# Side-chain mutations in a minibinder against YbeY

A surface that mixes carboxylates with exposed nonpolar side chains poses a double problem: a binder must cover the greasy groups without stranding charges away from water or a partner. Such a surface was the site for an 86-residue minibinder against the endoribonuclease YbeY from Bacillota. All structures and effects on binding were computed, and none was measured.

Target sequence: MCMSVYIEWLYGDQTSDLNPIIEKAIKSSLAYEGVHEPVELSVTIMSSDEIQEINLDQRGINKPTDVLSFPMVNILIGEQFNQALQHEPKNPETDEVYIGDIVISWDKVIEQSNLYGHSRERELSFLVVHSMLHLMGYDHETEEEETMMIQKQKEILKDMGMER

Starting binder: DVEALLRRAGPAFRRRIRRASSKIEALRVLLRLPELYSPARQGEDGRWHWHVANVQRRGSADTEEEARAAIEAVLAPYREALRALQ

Modelled complex:
């Protein structure tokens, strides 16, 4: 299976190479959901000011946030992600479907890791897993949806050795 | 306004054009993406669902022709901007 993740650090301390943790969280999320098709996506790490600008431009909300997810797969009512994926355009060179973009505030990773007493690696993994579920069509608009997402997040993090 | 059109494009596109040397290059990159839009597809509701994810626009229509026209209406300002700059 081919997976391409474009990771860009616009902001943050890159003295520790955290890209492998991001890749592992993505791979674990895809494996958990049984995604076998080749996919590509992006992860961009930025400041809270930068993500606030995106939140305003794209969502009309002038507030920082820890993560924004931009799904690209058109999932129709009654479809599962794997069904919808079959209908999406493919990169003609790699056969990969572009599934979306993840944008993360590094400031929030630091703040939340300190607040919850978790490593930066654990907090970053959680935000990536959470956003991956959104890219794959999960949401938390209802209590039932929220419970299901929380359970999936816990299982994925457990599978990668990073319990919530 | 070309800058406003480019700002509307999502984070992946912003990443791709960060190194673009001109607005012409940025528009060419956008309009040639394989993932520029999802094909219109008929859902269980009998409607044709369309999605131009890169500029965060989606909807449905009664016919496939109308859905395809909606996709092109979303893309038209970008195509016109590129033509105007060349």
């Amino acid at each position: 299976m081919c997976m391409s993740v474009y990771i860009e650090w616009l902001y943050g301390d890159q003295t520790s190479d955290l890209n492998p943790i991001i890749e592992k969280a993505i791979k674990s999320s895809l494996a958990y959901e049984g995604v076998h098709e080749p996919v590509e996506l992006s992860v961009t790490i930025m400041s809270s000011d930068e993500i606030q600008e995106i939140n305003l431009d794209q969502r009309g909300i002038n507030k920082p946030t820890d993560v924004l997810s931009f799904p690209m797969v058109n999932i129709l009512i009654g479809e599962q992600f794997n069904q919808a994926l079959q209908h999406e355009p493919k990169n003609p060179e790699t056969d990969e479907v572009y599934i979306g973009d993840i944008v993360i505030s590094w400031d929030k990773v630091i703040e939340q890791s300190n607040l919850y007493g978790h490593s930066r690696e654990r907090e970053l993994s959680f935000l990536v897993v959470h956003s991956m579920l959104h890219l794959m069509g999960y949401d938390h608009e209802t209590e039932e949806e929220e419970t299901m997402m929380i359970q999936k997040q816990k299982e994925i993090l457990k599978d990668m050795g990073m319990e919530r | 306004d070309v800058e406003a059109l480019l700002r509307r494009a999502g984070p992946a596109f912003r990443r791709r054009i960060r190194r673009a040397s001109s607005k012409i290059e940025a528009l060419r990159v956008l309009l040639r993406l394989p993932e520029l839009y999802s094909p219109a597809r008929q859902g269980e509701d009998g409607r044709w669902h369309w999605h131009v994810a890169n500029v965060q626009r989606r909807g449905s229509a009664d016919t496939e022709e109308e859905a395809r026209a909606a996709i092109e209406a979303v893309l038209a300002p970008y195509r016109e901007a590129l033509r105007a700059l060349q």

## 1. R7Y

R7Y was expected to hurt binding severely. Arg7, in the binder's first helix, had formed a backbone hydrogen bond with the target's Gln58. Tyrosine lay against the target's Asp57 instead, suggesting that the ring displaced the backbone while removing a positive charge beside an acid.

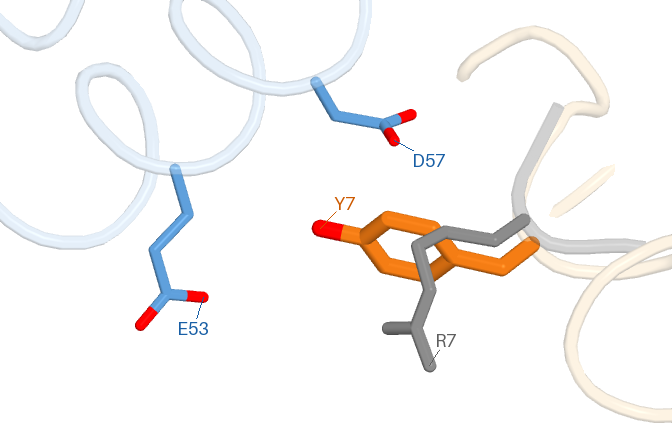
R7Y near target Glu53 and Asp57, with the old side chain gray, the new one orange and target residues blue. Dashes in these pictures mark polar contacts in a single prediction; the text counts only contacts that most of the models share.

## 2. A12D and S38A

This mutant was a far poorer predicted binder than the starting design. In the binder's loops, Asp12 gained a hydrogen bond to target Tyr98 but brought negative charge close to target Asp101. Ala38 touched target Pro89 but lacked serine's hydrogen bond to target Glu88. Either repulsion or the missing hydroxyl could have been responsible.

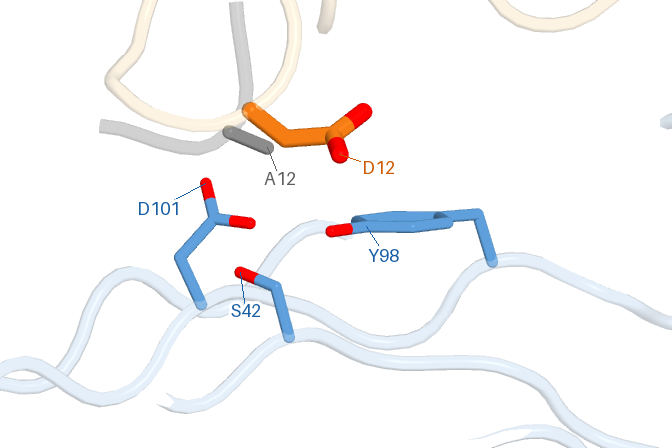
A12D with target Ser42, Tyr98 and Asp101.

## 3. R15Y and H51A

The modelled interaction became much weaker with R15Y and H51A. In the binder's second helix, residue 15 moved from target Tyr6 to Glu8, which tyrosine could not complement in charge. On the second strand, shortening His51 preserved contact with target Asn74 but gave up Met72. Their separate costs were unresolved.

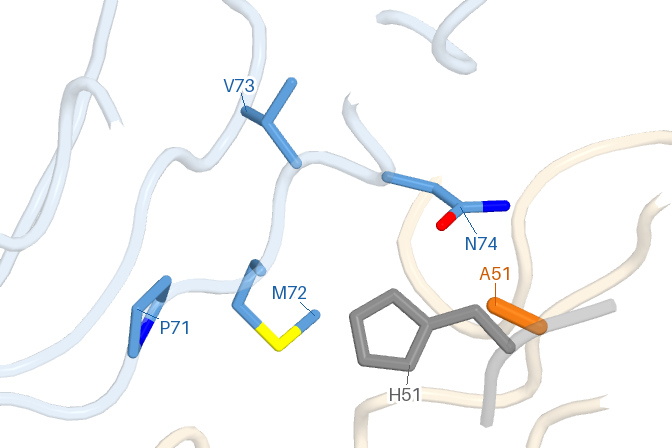
H51A with target Pro71, Met72, Val73 and Asn74.

## 4. R16M

R16M had a large negative predicted effect. Arg16, in the binder's second helix, had formed a salt bridge with target Glu40. Methionine, long but uncharged, found no lasting partner, so length alone appeared insufficient here.

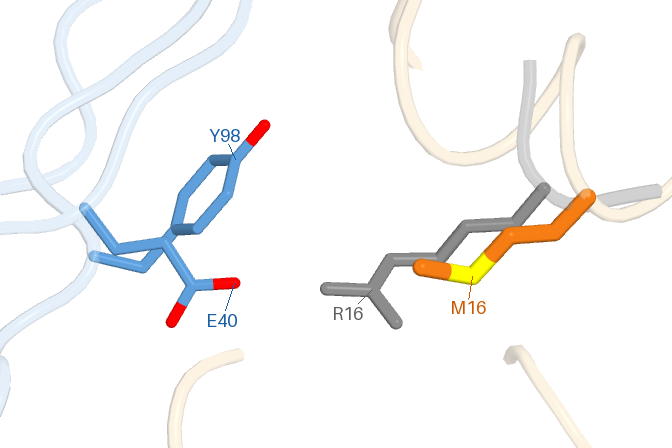
R16M with target Glu40 and Tyr98.

## 5. E35L and E44M

Together, these mutations were expected to hurt greatly. The binder's loop residue Glu35 had rested against target Met72 and Tyr98, whereas leucine met Pro89 and Lys90. Residue 44 only grazed target Ile77 and Gly78 before and after. The relocation of residue 35 was the likelier cause, although it was not tested alone.

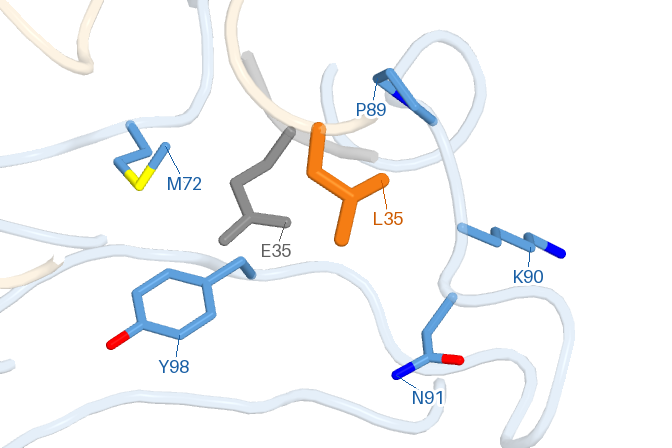
E35L with target Met72, Pro89, Lys90 and Tyr98.

## 6. R16L

Leucine at position 16 gave a much poorer predicted binder. Like methionine, it gave up the salt bridge to target Glu40 without a replacement. The binder's Ala12 also lost its backbone hydrogen bond to target Asp101, hinting that the disturbance spread to the preceding loop.

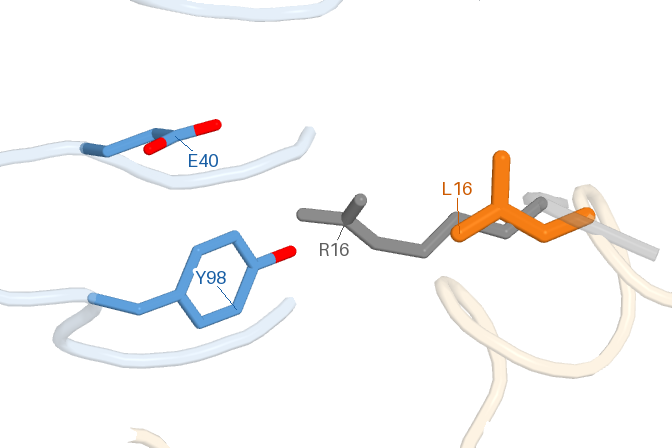
R16L with target Glu40 and Tyr98.

## 7. R16P and E44Q

The predicted effect of this pair was strongly negative. The binder's Gln44 remained peripheral, while Pro16 lost the pairing with target Glu40 and may have strained its helix. Loss of positive charge was common to every replacement of Arg16, making it the simplest explanation.

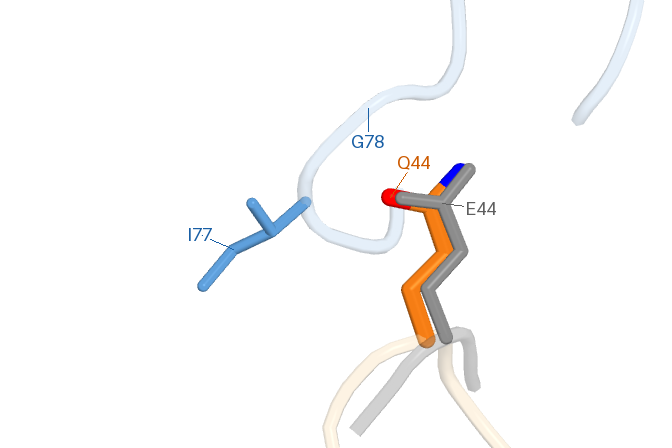
E44Q with target Ile77 and Gly78.

## 8. P39L

P39L weakened the modelled interaction sharply. The binder's loop proline had lain against target Pro89, but leucine met His87 and Glu88, and neighbouring Ser38 lost its hydrogen bond to that glutamate. New polar contacts elsewhere did not compensate. Proline's rigid ring may have held the loop in register.

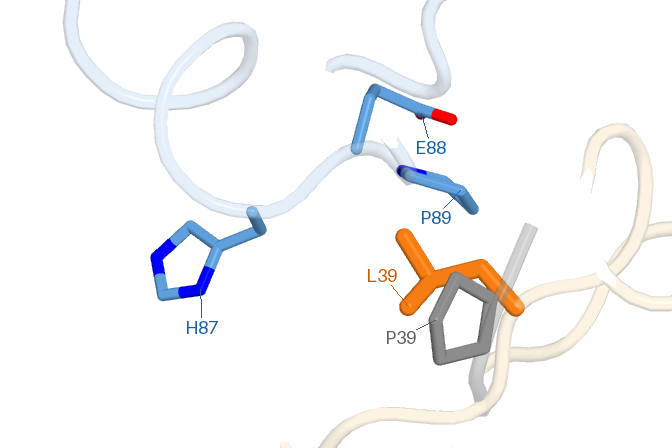
P39L with target His87, Glu88 and Pro89.

## 9. R18E

Reversing the charge at position 18 was expected to hurt substantially. In the binder's second helix, Arg18 had paired with target Glu8 and leaned against Leu10. Glutamate did neither, probably because Glu8 repelled it. The binder's Arg15 took over that salt bridge but left target Tyr6, and Arg16 parted from target Glu40.

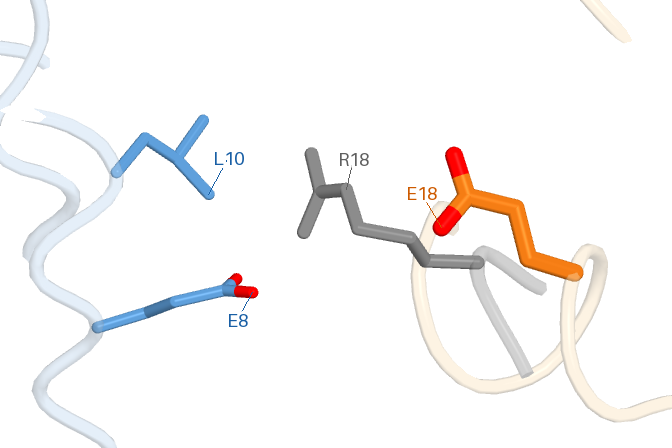
R18E with target Glu8 and Leu10.

## 10. A9I and Q42G

A far poorer predicted binder resulted from A9I with Q42G. Isoleucine, in the binder's first helix, lost alanine's backbone hydrogen bond to target Gln58, and the binder's Gln56 lost its hydrogen bond to the same residue. Position 42 stayed marginal to target Leu76, although glycine could have loosened its strand.

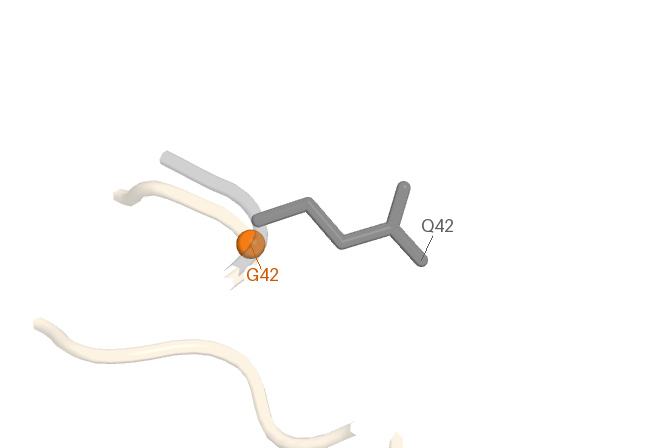
Q42G, with no target residue close enough to be drawn.

## 11. A12P

With A12P, the modelled interaction was much weaker. The binder's Ala12 had touched target Tyr98 and formed a backbone hydrogen bond with Asp101. Proline lay against target Ser42 and Asp101 but kept neither earlier interaction. Its missing amide hydrogen and restricted backbone plausibly suited this loop position badly.

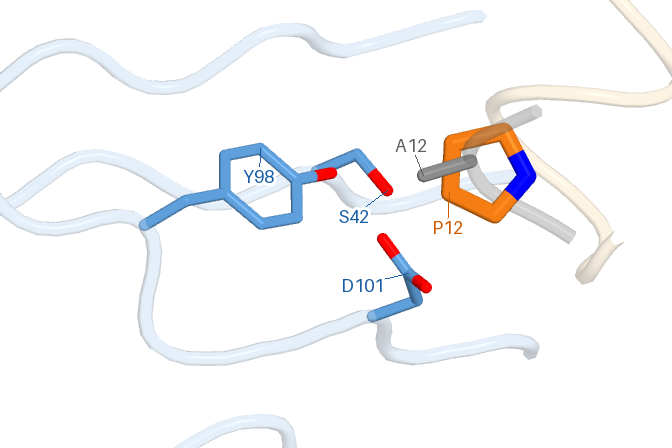
A12P with target Ser42, Tyr98 and Asp101.

## 12. A12S and H51M

This mutant was a better predicted binder than the starting design. Ser12 retained alanine's contacts and added a hydrogen bond to target Tyr98, as aspartate had, but without placing a charge beside Asp101. Flexible, nonpolar Met51 reached target Val73 as well as Met72 and Asn74. Either could have supplied the gain, and both were carried forward in the best design so far.

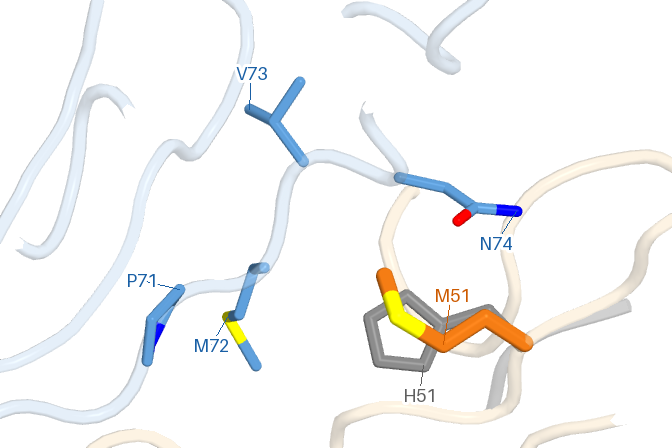
H51M with target Pro71, Met72, Val73 and Asn74.

## 13. R15E and H49W

Relative to the best design so far, the predicted effect was severely negative. The binder's Arg15 had contacted target Tyr6, and His49, on the second strand, target Leu76. The mutant could not be placed reliably, so its contacts offered no explanation. Repulsion from target Glu8 and crowding by tryptophan remained conjectures.

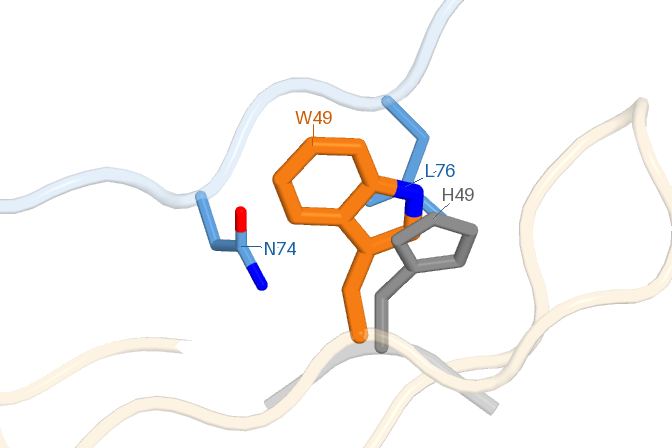
H49W with target Asn74 and Leu76, the mutant laid onto the earlier design's pose.

## 14. P39Q

P39Q was expected to hurt considerably. Glutamine left target Pro89 and formed hydrogen bonds with Asn74 and Glu88. Meanwhile, the binder's Pro34 lost target Pro92, and Glu35 lost target Met72 and Tyr98. As with leucine, removing proline seemed to unsettle neighbouring contacts, outweighing the new ones.

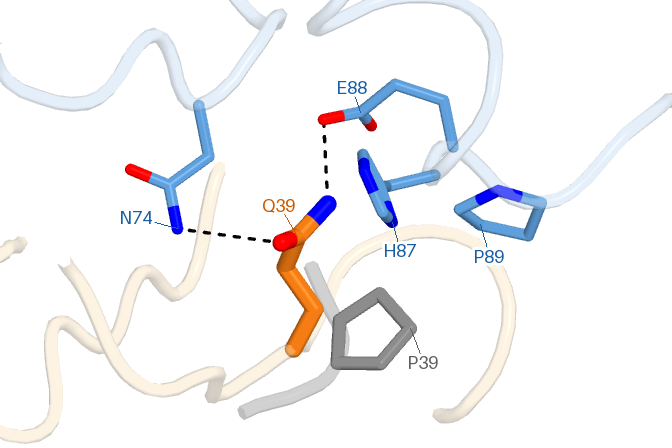
P39Q with target Asn74, His87, Glu88 and Pro89.

## 15. P11R

The modelled interaction grew weaker with P11R. The binder's loop residue Pro11 had covered target Phe70, Asp101 and Val103, but arginine touched only Asp101, without a salt bridge. Backbone hydrogen bonds from binder Arg7 and Arg8 to target Gln58 also disappeared. A long, charged side chain apparently fitted this largely nonpolar patch poorly.

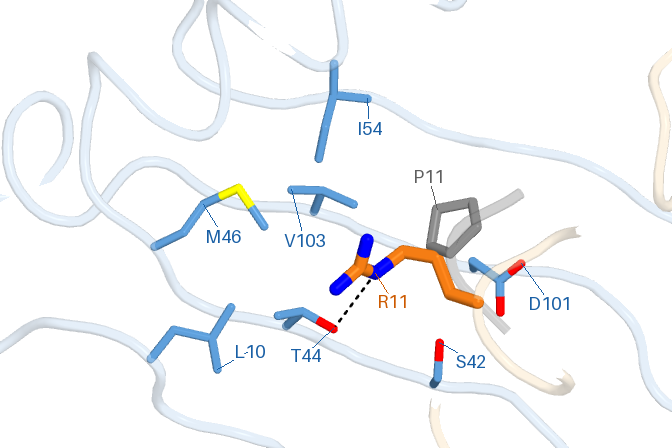
P11R with surrounding target residues, including Ile54, Asp101 and Val103.

## 16. P11S

The predicted effect of P11S was positive. Serine itself made no persistent contact, but the binder's Phe13 now settled against target Ile54, Gln58 and Phe70. Ser12 gave up its close fit to target Tyr98 and its backbone hydrogen bond to Asp101. A small, flexible residue at position 11 probably let the loop present an aromatic ring to the patch proline had covered. P11S joined A12S and H51M in the best design so far.

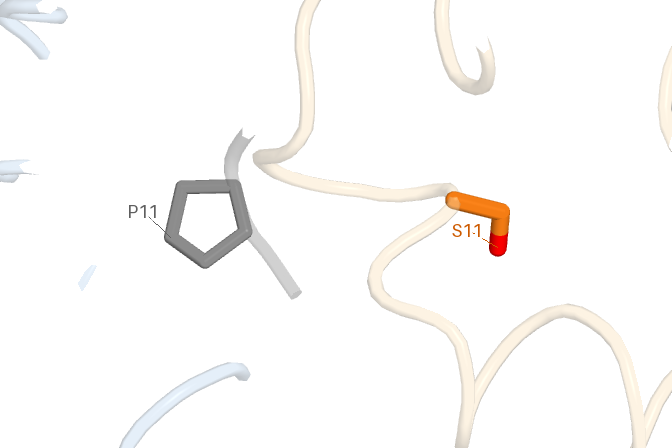
P11S, with the old binder laid onto the new pose and no target residue close enough to be drawn.

## 17. R8Q and P39Q

Adding R8Q and P39Q produced a far poorer predicted binder. In the binder's first helix, Gln8 formed a backbone hydrogen bond with target Gln58, which arginine had only brushed. Gln39 again exchanged target Pro89 for Asn74 and Glu88. The binder shifted, and its Phe13 left target Ile54, Gln58 and Phe70 for Met72. The earlier P39Q result made that mutation the main suspect.

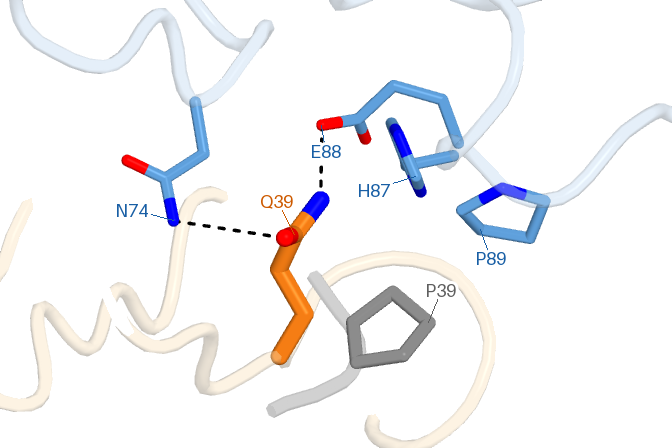
P39Q with target Asn74, His87, Glu88 and Pro89.

## 18. R8Q and S11P

This combination was expected to hurt. The binder's Gln8 again bonded to target Gln58, while Pro11 reclaimed target Phe70, Asp101 and Val103, and Ser12 recovered its earlier contacts. Phe13, however, withdrew from target Ile54, Gln58 and Phe70. This supported the idea that Pro11 and Phe13 competed for one patch, although R8Q may have contributed.

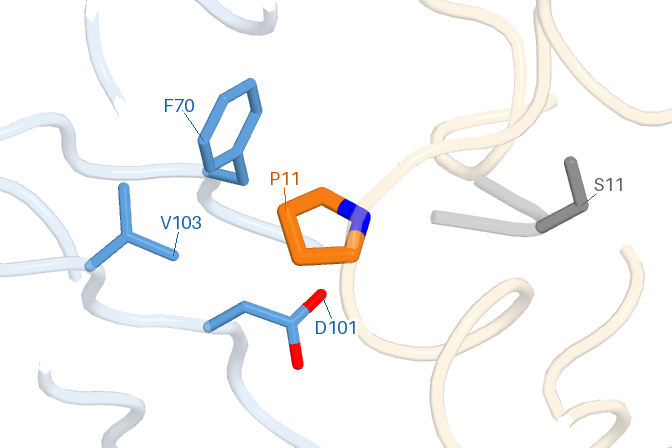
S11P with target Phe70, Asp101 and Val103, the old binder laid onto the new pose.

## What the predictions favored

The best design overall was mutant 16, carrying P11S, A12S and H51M. It was a far better predicted binder than the starting design, with a confidently modelled interface.

Final binder: DVEALLRRAGSSFRRRIRRASSKIEALRVLLRLPELYSPARQGEDGRWHWMVANVQRRGSADTEEEARAAIEAVLAPYREALRALQ

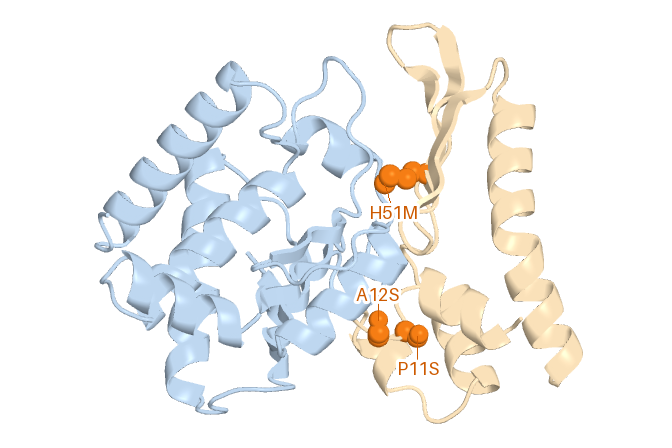
The final complex, with the target pale blue, the binder pale orange and side chains that differ from the start as orange spheres.

The predictions favored an aromatic ring, binder Phe13, over target Ile54, Gln58, Phe70, Asp101 and Val103, with small serines preceding it. The target's Met72 to Asn74 stretch accommodated a long nonpolar side chain, binder Met51, although its benefit was never separated from that of Ser12.

Target acids were best met by arginines or a hydroxyl. Binder Arg14 paired with target Asp101, Arg18 and Arg19 with Glu8, and Arg41 with Glu79, while Ser38 hydrogen-bonded to Glu88. Binder Pro34 and Pro39 fitted against the target loop from Pro89 to Pro92, and Glu35 against Met72 and Tyr98. Arg7 and Arg16 were also worth retaining in the binder, though the latter's salt bridge was absent from the final model.

The predictions argued against acids facing target Glu8 or Asp101, proline at binder positions 11 and 12, arginine at 11, and replacing Pro39, especially where a new hydrogen bond came at the expense of established nonpolar contacts.